# Side-chain edits in a minibinder against a Kaiserbacteria Nudix hydrolase domain-containing protein

The site on this Nudix hydrolase domain-containing protein from Candidatus Kaiserbacteria poses a mixed chemical problem. Its strands carry nonpolar side chains among arginines and a lysine, so a binder must cover greasy surface without leaving nearby charges stripped of both water and partners. All structures and effects on binding below are computed, and are presumably fair estimates rather than measurements.

Target sequence: MRPQRLRAVALVVVNPAGEILVLQEFVSKPTLGKFAGMFSVPMETCHHGEPDLLALKRLHDEELTGLPFMGKPTRIGAYRVAPQAWAKLYTMSVERVAPIIGQTFEVGNHQWVPVQDALGLWLRRGAPEMIQDYAAGHRNVVRRACIDVPHSELMRA

Starting 76-residue minibinder: MEELKKLSKEEFKAYMVAEYDRLMKKDTVSEDEFVFLFDLVFVFLDHYDLSESEKELANKIFIENDDKYNEQFLNQ

Predicted complex (target, then binder):
Amino acid sequence: MRPQRLRAVALVVVNPAGEILVLQEFVSKPTLGKFAGMFSVPMETCHHGEPDLLALKRLHDEELTGLPFMGKPTRIGAYRVAPQAWAKLYTMSVERVAPIIGQTFEVGNHQWVPVQDALGLWLRRGAPEMIQDYAAGHRNVVRRACIDVPHSELMRA
Amino acid sequence: MEELKKLSKEEFKAYMVAEYDRLMKKDTVSEDEFVFLFDLVFVFLDHYDLSESEKELANKIFIENDDKYNEQFLNQ
């Protein structure tokens, strides 16, 4: 029996200093390559039939309340993070840094970090490729982040 | 989808491209149809050894399907 397909949006939020927003995961889901204490970018699971832009708006309203987003989101790519799960990555800028109030029981400890510092964090599966593609200025890529990395290798970061 | 994995790479590619062409010509595509094409692309990427041009084809199909999906459902 195959598990239900999980589809998500993810967002690289960039401030005027060029730093990106990272957060810490509090809940482990090993099948998604996610362990408590790992870092990632903001993500939101899409509802059935929910287009990416509405899911990104909901992500903003629920997790990133108060951040003054500018312009339209730009799609960077799509990333398969598990056999039944994939995420679409976008980037958006903010006009200025503002307090982030949207901590939940699942995520928190939001921080603005330079991209090179983010790449040094203990990142959940898929997040390294997402951040690297952002930094490289890539657009519309499709990647398989999870397929060739055994679970034990992820734990030895 | 399991029966489709029994196809050769060239047969699967032809099927995937035919499905892509069919969906991009429709005015209105169902969510199940969009999702099926996304799944075909990921199976193509996962199940076969692909050339660089085949990876580029898969990328194109995915992105164009995604563009149509988002445009259609934002306007309903």

The binder meets the target through helices 3 and 4. Each mutant is made from, and compared with, the working design, meaning the best design so far.

## p.Lys5Pro/p.Phe62Glu

With p.Lys5Pro/p.Phe62Glu, predicted affinity decreases sharply, and no reliable complex emerges. Binder Phe62, in helix 4, normally rests against target Ala78, Trp86 and Val142, where a carboxylate would probably be costly to bury. Binder Lys5 has no lasting target contact, but proline could disturb helix 1, so either edit may contribute.

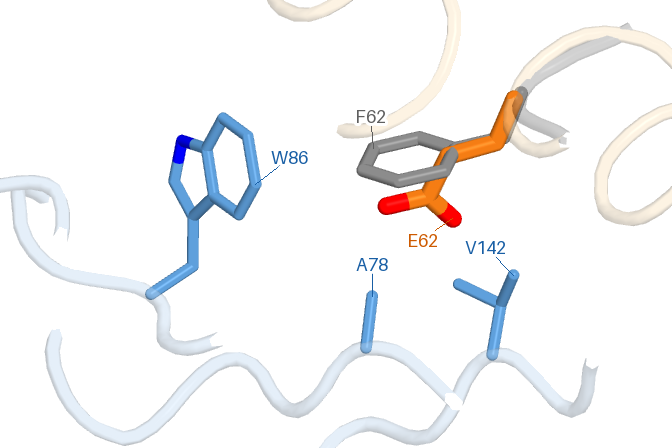
The p.Phe62Glu edit, overlaid on the earlier pose near target Ala78, Trp86 and Val142, with the old side chain gray, the new one orange and target residues blue. The close-ups each come from a single predicted structure, whose polar contacts are dashed; a bond that most other predictions lack is treated as absent in the text.

## p.Glu31Tyr/p.Asn70Gln

The predicted effect of p.Glu31Tyr/p.Asn70Gln is positive, and this mutant becomes the working design. In helix 3, Tyr31 keeps the glutamate's contact with target His48 and extends to Gly49. In helix 4, Gln70 retains the hydrogen bond to the backbone of target Asp52. Broader coverage of the target loop by the ring may help, although the edits are not tested separately.

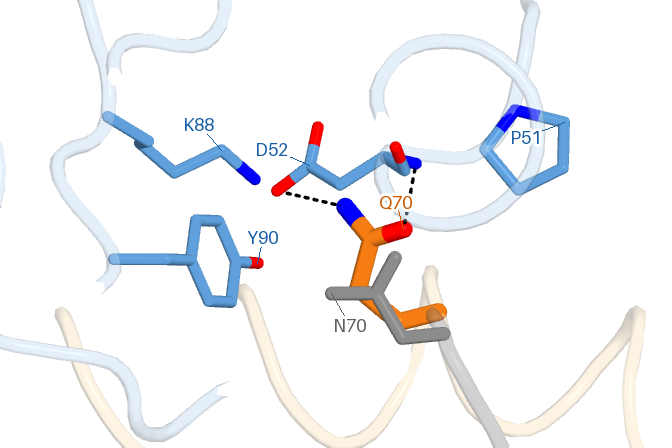
The p.Asn70Gln edit beside target Pro51, Asp52, Lys88 and Tyr90.

## p.Asp46Asn/p.Ile63Ala

The p.Asp46Asn/p.Ile63Ala mutant has a strongly negative predicted effect and cannot be placed with confidence. In the working design, Asp46 of helix 3 forms a salt bridge with target Arg144, while Ile63 of helix 4 touches target Asn140. Losing the charge, the nonpolar bulk or both could be responsible.

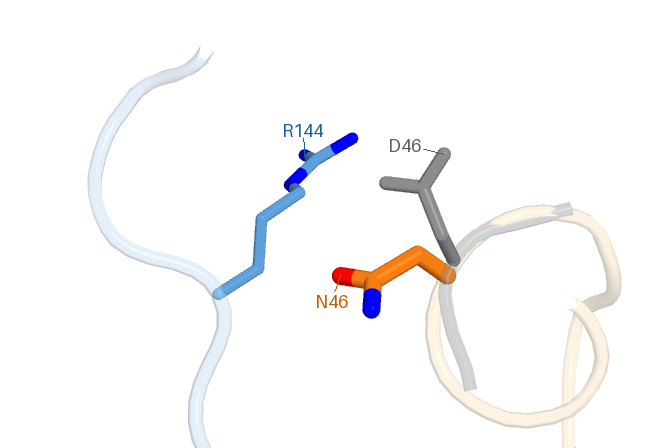
The p.Asp46Asn edit, overlaid on the earlier pose beside target Arg144.

## p.Asp46Glu

Predicted affinity increases with p.Asp46Glu, which is carried forward. The longer side chain moves its salt bridge from target Arg144 to Arg80 and lies against both arginines, while binder Phe38 gains contact with target Lys88. In this setting, the added reach appears to outweigh an approach to the like charge of target Asp148.

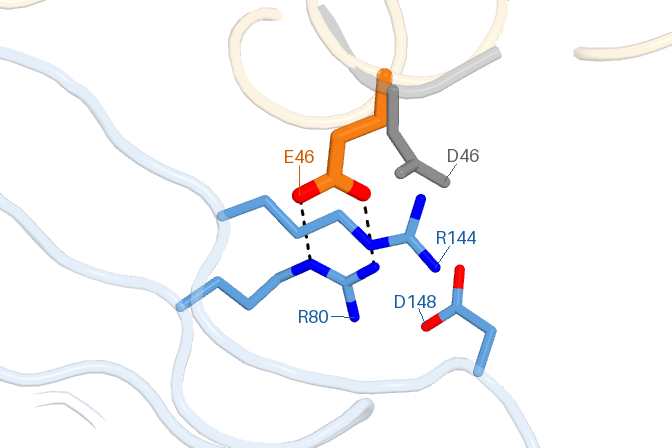
The p.Asp46Glu edit among target Arg80, Arg144 and Asp148.

## p.Phe38Leu/p.Phe42Asn

For p.Phe38Leu/p.Phe42Asn, predicted affinity decreases greatly and the binding mode becomes uncertain. Both original rings project from helix 3, Phe38 toward target Trp86 and Lys88, and Phe42 toward target Ala78, Arg80, Trp86 and Val142. A small polar amide seems poorly suited to the latter patch, though the leucine's share is unknown.

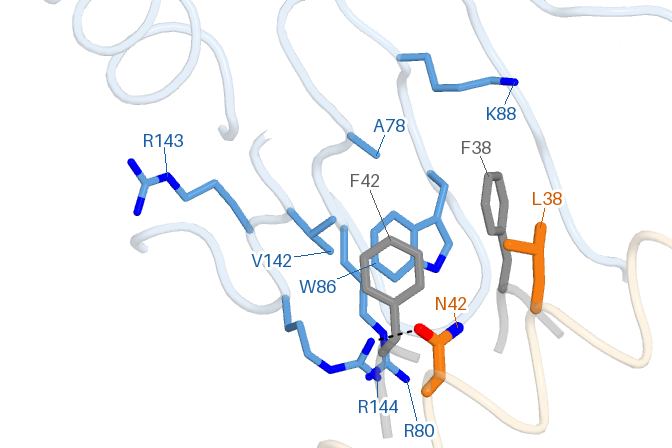
The p.Phe38Leu/p.Phe42Asn edits near target Ala78, Arg80, Trp86, Lys88 and Val142.

## p.Phe62Leu/p.Gln70Ile

Combining p.Phe62Leu/p.Gln70Ile has a strongly negative predicted effect, leaving no dependable pose. Leucine may be too small to replace a ring that spans target Gly77, Ala78, Asn140 and Val142. The isoleucine side chain, meanwhile, cannot reproduce the glutamine's hydrogen bond to the backbone of target Asp52.

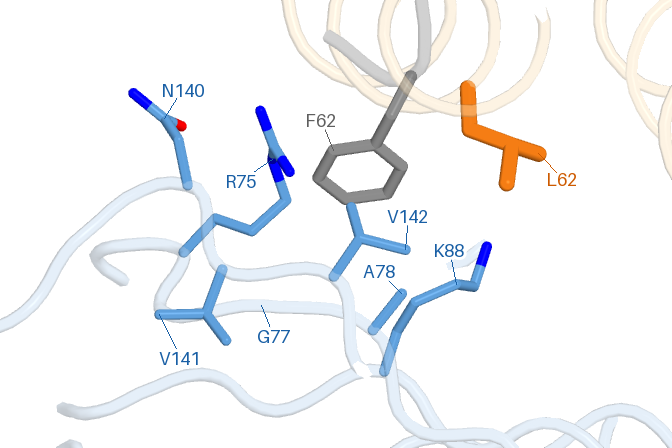
The p.Phe62Leu edit near target Gly77, Ala78, Asn140 and Val142.

## p.Ile63Tyr/p.Gln70Glu

Predicted affinity decreases steeply with p.Ile63Tyr/p.Gln70Glu. Whereas binder Ile63 touches only target Asn140, tyrosine also reaches Arg75, Gly77, Val141 and Val142 and hydrogen-bonds to the target backbone. However, binder Phe62 loses target Gly77 and Asn140, and Glu70, while keeping its hydrogen bond, brings a negative charge close to target Asp52. Crowding of the ring or charge repulsion may outweigh the new contacts.

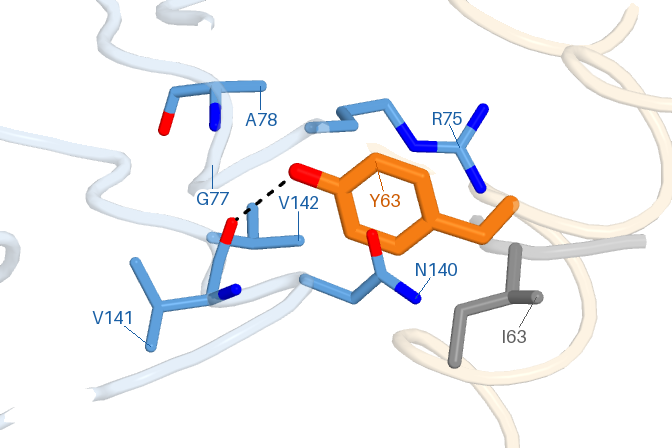
The p.Ile63Tyr edit with target Arg75, Gly77, Ala78, Asn140, Val141 and Val142.

## p.Val35Asp/p.Ile63Val

With p.Val35Asp/p.Ile63Val the predicted effect is positive, and both edits are kept. Val35 of helix 3 lies against target Arg5 and Trp86; aspartate instead forms salt bridges with target Arg2 and Arg5. Binder Val63 preserves the contact with target Asn140. The new charge pairing is a plausible explanation, but no mutant isolates it.

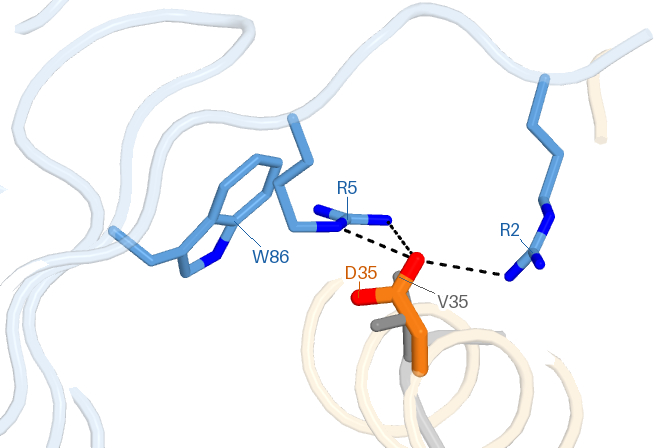
The p.Val35Asp edit beside target Arg2, Arg5 and Trp86.

## p.Phe38Met

The p.Phe38Met edit increases predicted affinity and enters the working design. Methionine keeps the ring's contact with target Trp86 but gives up Ala78. Nearby, binder Phe34 now meets target Trp86, and binder Phe42 reaches target Tyr79, suggesting that a flexible side chain lets neighboring rings settle more closely.

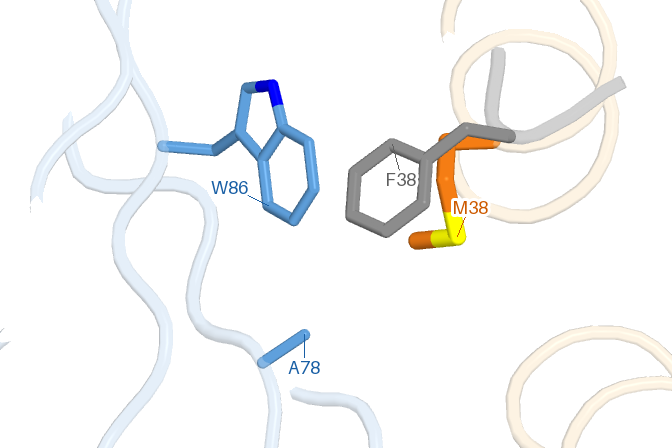
The p.Phe38Met edit next to target Ala78 and Trp86.

## p.Asp35Leu/p.Phe42Ala

A large decrease in predicted affinity follows p.Asp35Leu/p.Phe42Ala. Binder Leu35 still touches target Arg5 but cannot form the salt bridge, and Ala42 retains only target Trp86 from the broad patch under the former ring. The bridge from binder Glu46 to target Arg80 also disappears. Lost charge pairing and lost packing may both contribute.

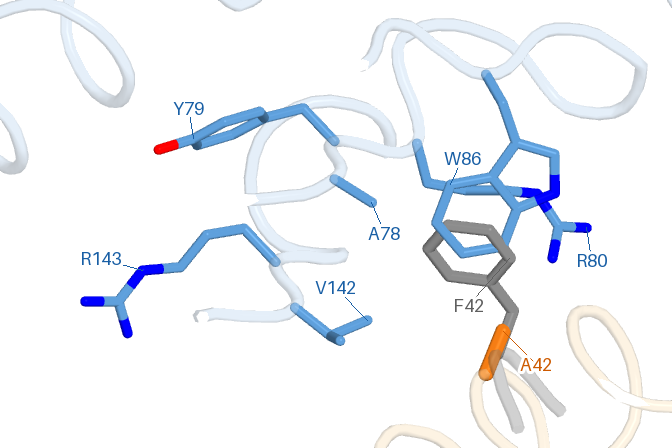
The p.Phe42Ala edit near target Ala78, Tyr79, Arg80, Trp86 and Val142.

## p.Phe42Asp

On its own, p.Phe42Asp has a negative predicted effect. Aspartate exchanges the ring's packing for salt bridges with target Arg5 and Arg144, the binder shifts, and its Phe34 and Met38 leave target Trp86. New ion pairs apparently do not compensate for uncovering the nonpolar patch.

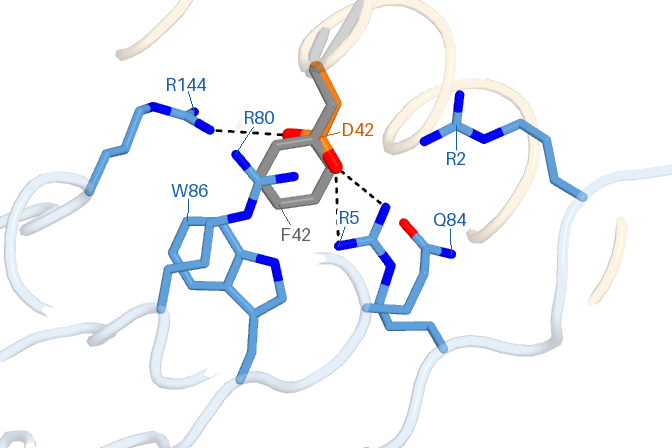
The p.Phe42Asp edit, with the old binder overlaid on the new pose, near target Arg5, Arg80, Trp86 and Arg144.

## p.Thr28Ile

Predicted affinity is essentially unchanged by p.Thr28Ile, which is not retained. Neither side chain at this binder loop position makes a persistent contact with the target, consistent with the neutral result.

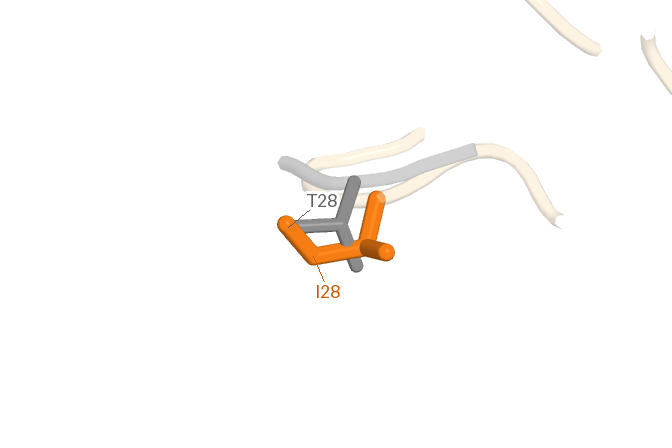
The p.Thr28Ile edit, with no target residue near enough to draw.

## p.Asp66His

The predicted effect of p.Asp66His is strongly negative, with no trustworthy placement of the binder. Asp66, in helix 4, forms salt bridges with target Arg75 and Lys88 despite lying near target Asp52. Histidine is bulkier and mostly neutral, so it probably cannot sustain that pairing.

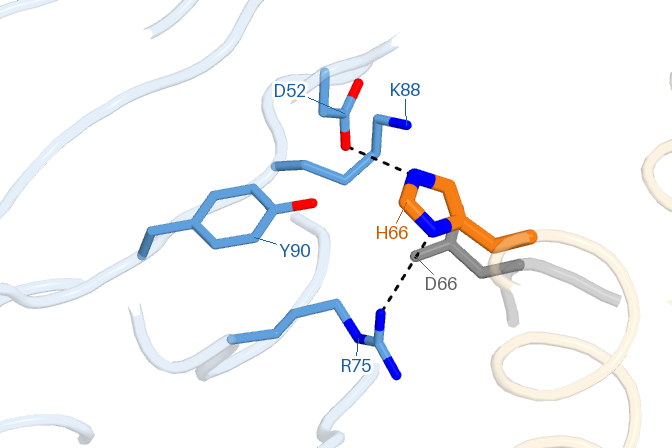
The p.Asp66His edit among target Asp52, Arg75, Lys88 and Tyr90.

## p.Asp32Gln/p.Asp66Glu

With p.Asp32Gln/p.Asp66Glu, predicted affinity decreases sharply and the complex is poorly defined. Asp32 of helix 3 only grazes target His48. Binder Glu66 keeps the charge that pairs with target Arg75 and Lys88, but its extra length may misplace the carboxylate. A contribution from the glutamine cannot be excluded.

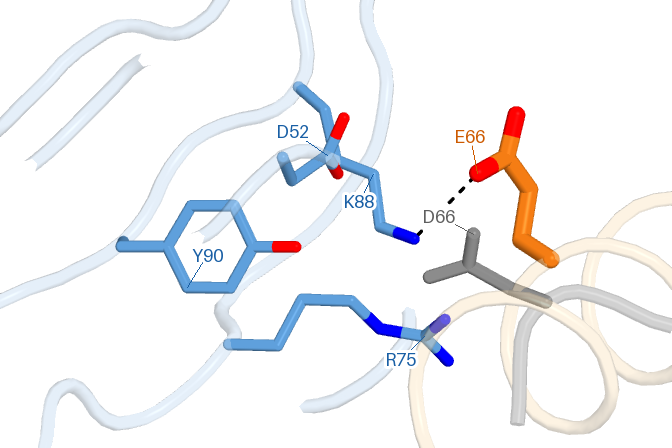
The p.Asp66Glu edit among target Asp52, Arg75, Lys88 and Tyr90.

## p.Leu45Val/p.Glu46Asp

Predicted affinity increases with p.Leu45Val/p.Glu46Asp, which becomes the working design. In helix 3, Val45 keeps the leucine's contact with target Val142 and adds a backbone hydrogen bond to target Arg144. Binder Asp46 gives up the bridge to target Arg80 but bonds to the backbone of Ala145, while binder Asn59 bonds to that of target Val142. Since glutamate is preferred alongside Leu45, the best acid length seems to depend on its surroundings, perhaps because valine permits a closer approach.

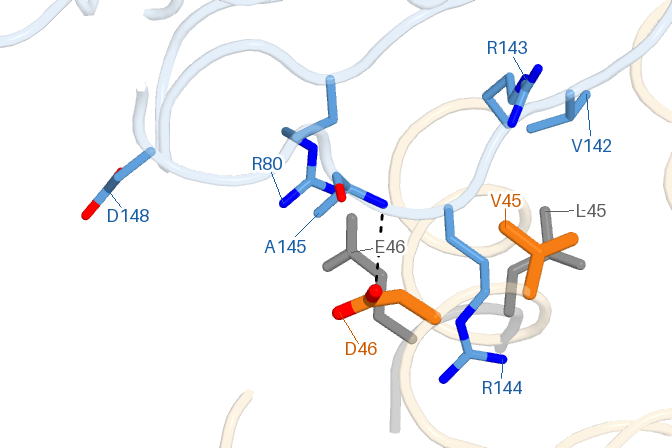
The p.Leu45Val/p.Glu46Asp edits near target Arg80, Val142, Arg144 and Ala145.

## p.Asp46Tyr/p.Asn59Glu

For p.Asp46Tyr/p.Asn59Glu, the predicted effect is strongly negative, and no convincing pose remains. Binder Asp46 and Asn59, the latter in helix 4, normally hydrogen-bond to the target backbone at Ala145 and Val142, respectively. Tyrosine may be too bulky, and a glutamate carboxylate cannot donate a hydrogen bond as an amide can.

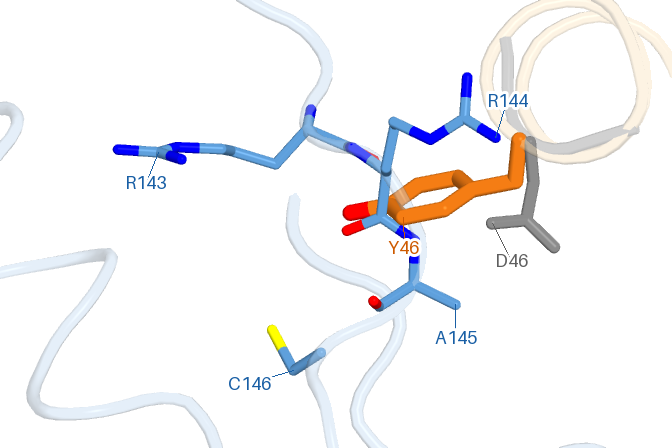
The p.Asp46Tyr edit, overlaid on the earlier pose near target Arg143, Arg144, Ala145 and Cys146.

## p.Glu31Tyr/p.Val35Asp/p.Phe38Met/p.Leu45Val/p.Ile63Val/p.Asn70Gln

The best design overall carries these edits, with position 46 back at its original aspartate. Its predicted affinity is far higher than that of the start, and its interface is modelled with confidence.

Final sequence: MEELKKLSKEEFKAYMVAEYDRLMKKDTVSYDEFDFLMDLVFVFVDHYDLSESEKELANKIFVENDDKYQEQFLNQ

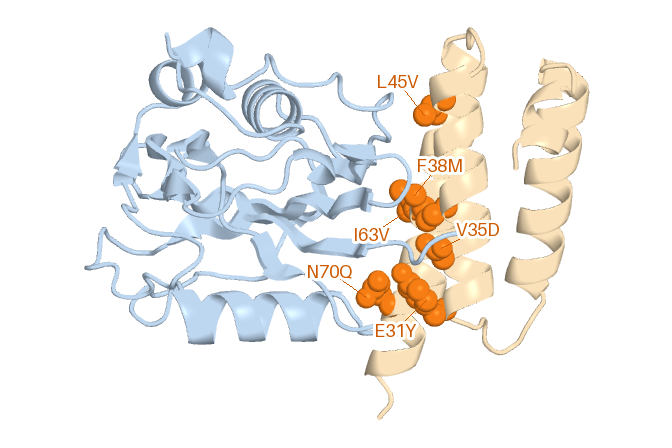
The final complex, with the target pale blue, the binder pale orange and side chains that differ from the start as orange spheres.

The predictions favor a nonpolar center built on binder Phe42 and Phe62, which cover the target strands around Ala78 and Val142, with flexible Met38 against target Trp86. Around it, they favor acids facing basic residues: binder Asp35 and Asp39 at target Arg5, Asp66 at target Arg75 and Lys88, and Asp67 at target Arg75. Binder Asp46, Asn59 and Gln70 supply hydrogen bonds to the target backbone, compact valines fit at 45 and 63, and Tyr31 covers the target loop at His48. Several of these preferences rest only on paired edits or modelled contacts.

The clearest things to avoid, by these predictions, are trading the ring at binder position 42 for an acid and replacing the aspartate at 66. Paired edits also caution against losing the ring at 62, placing large rings at 46 or 63, and putting acids at 59 or 70.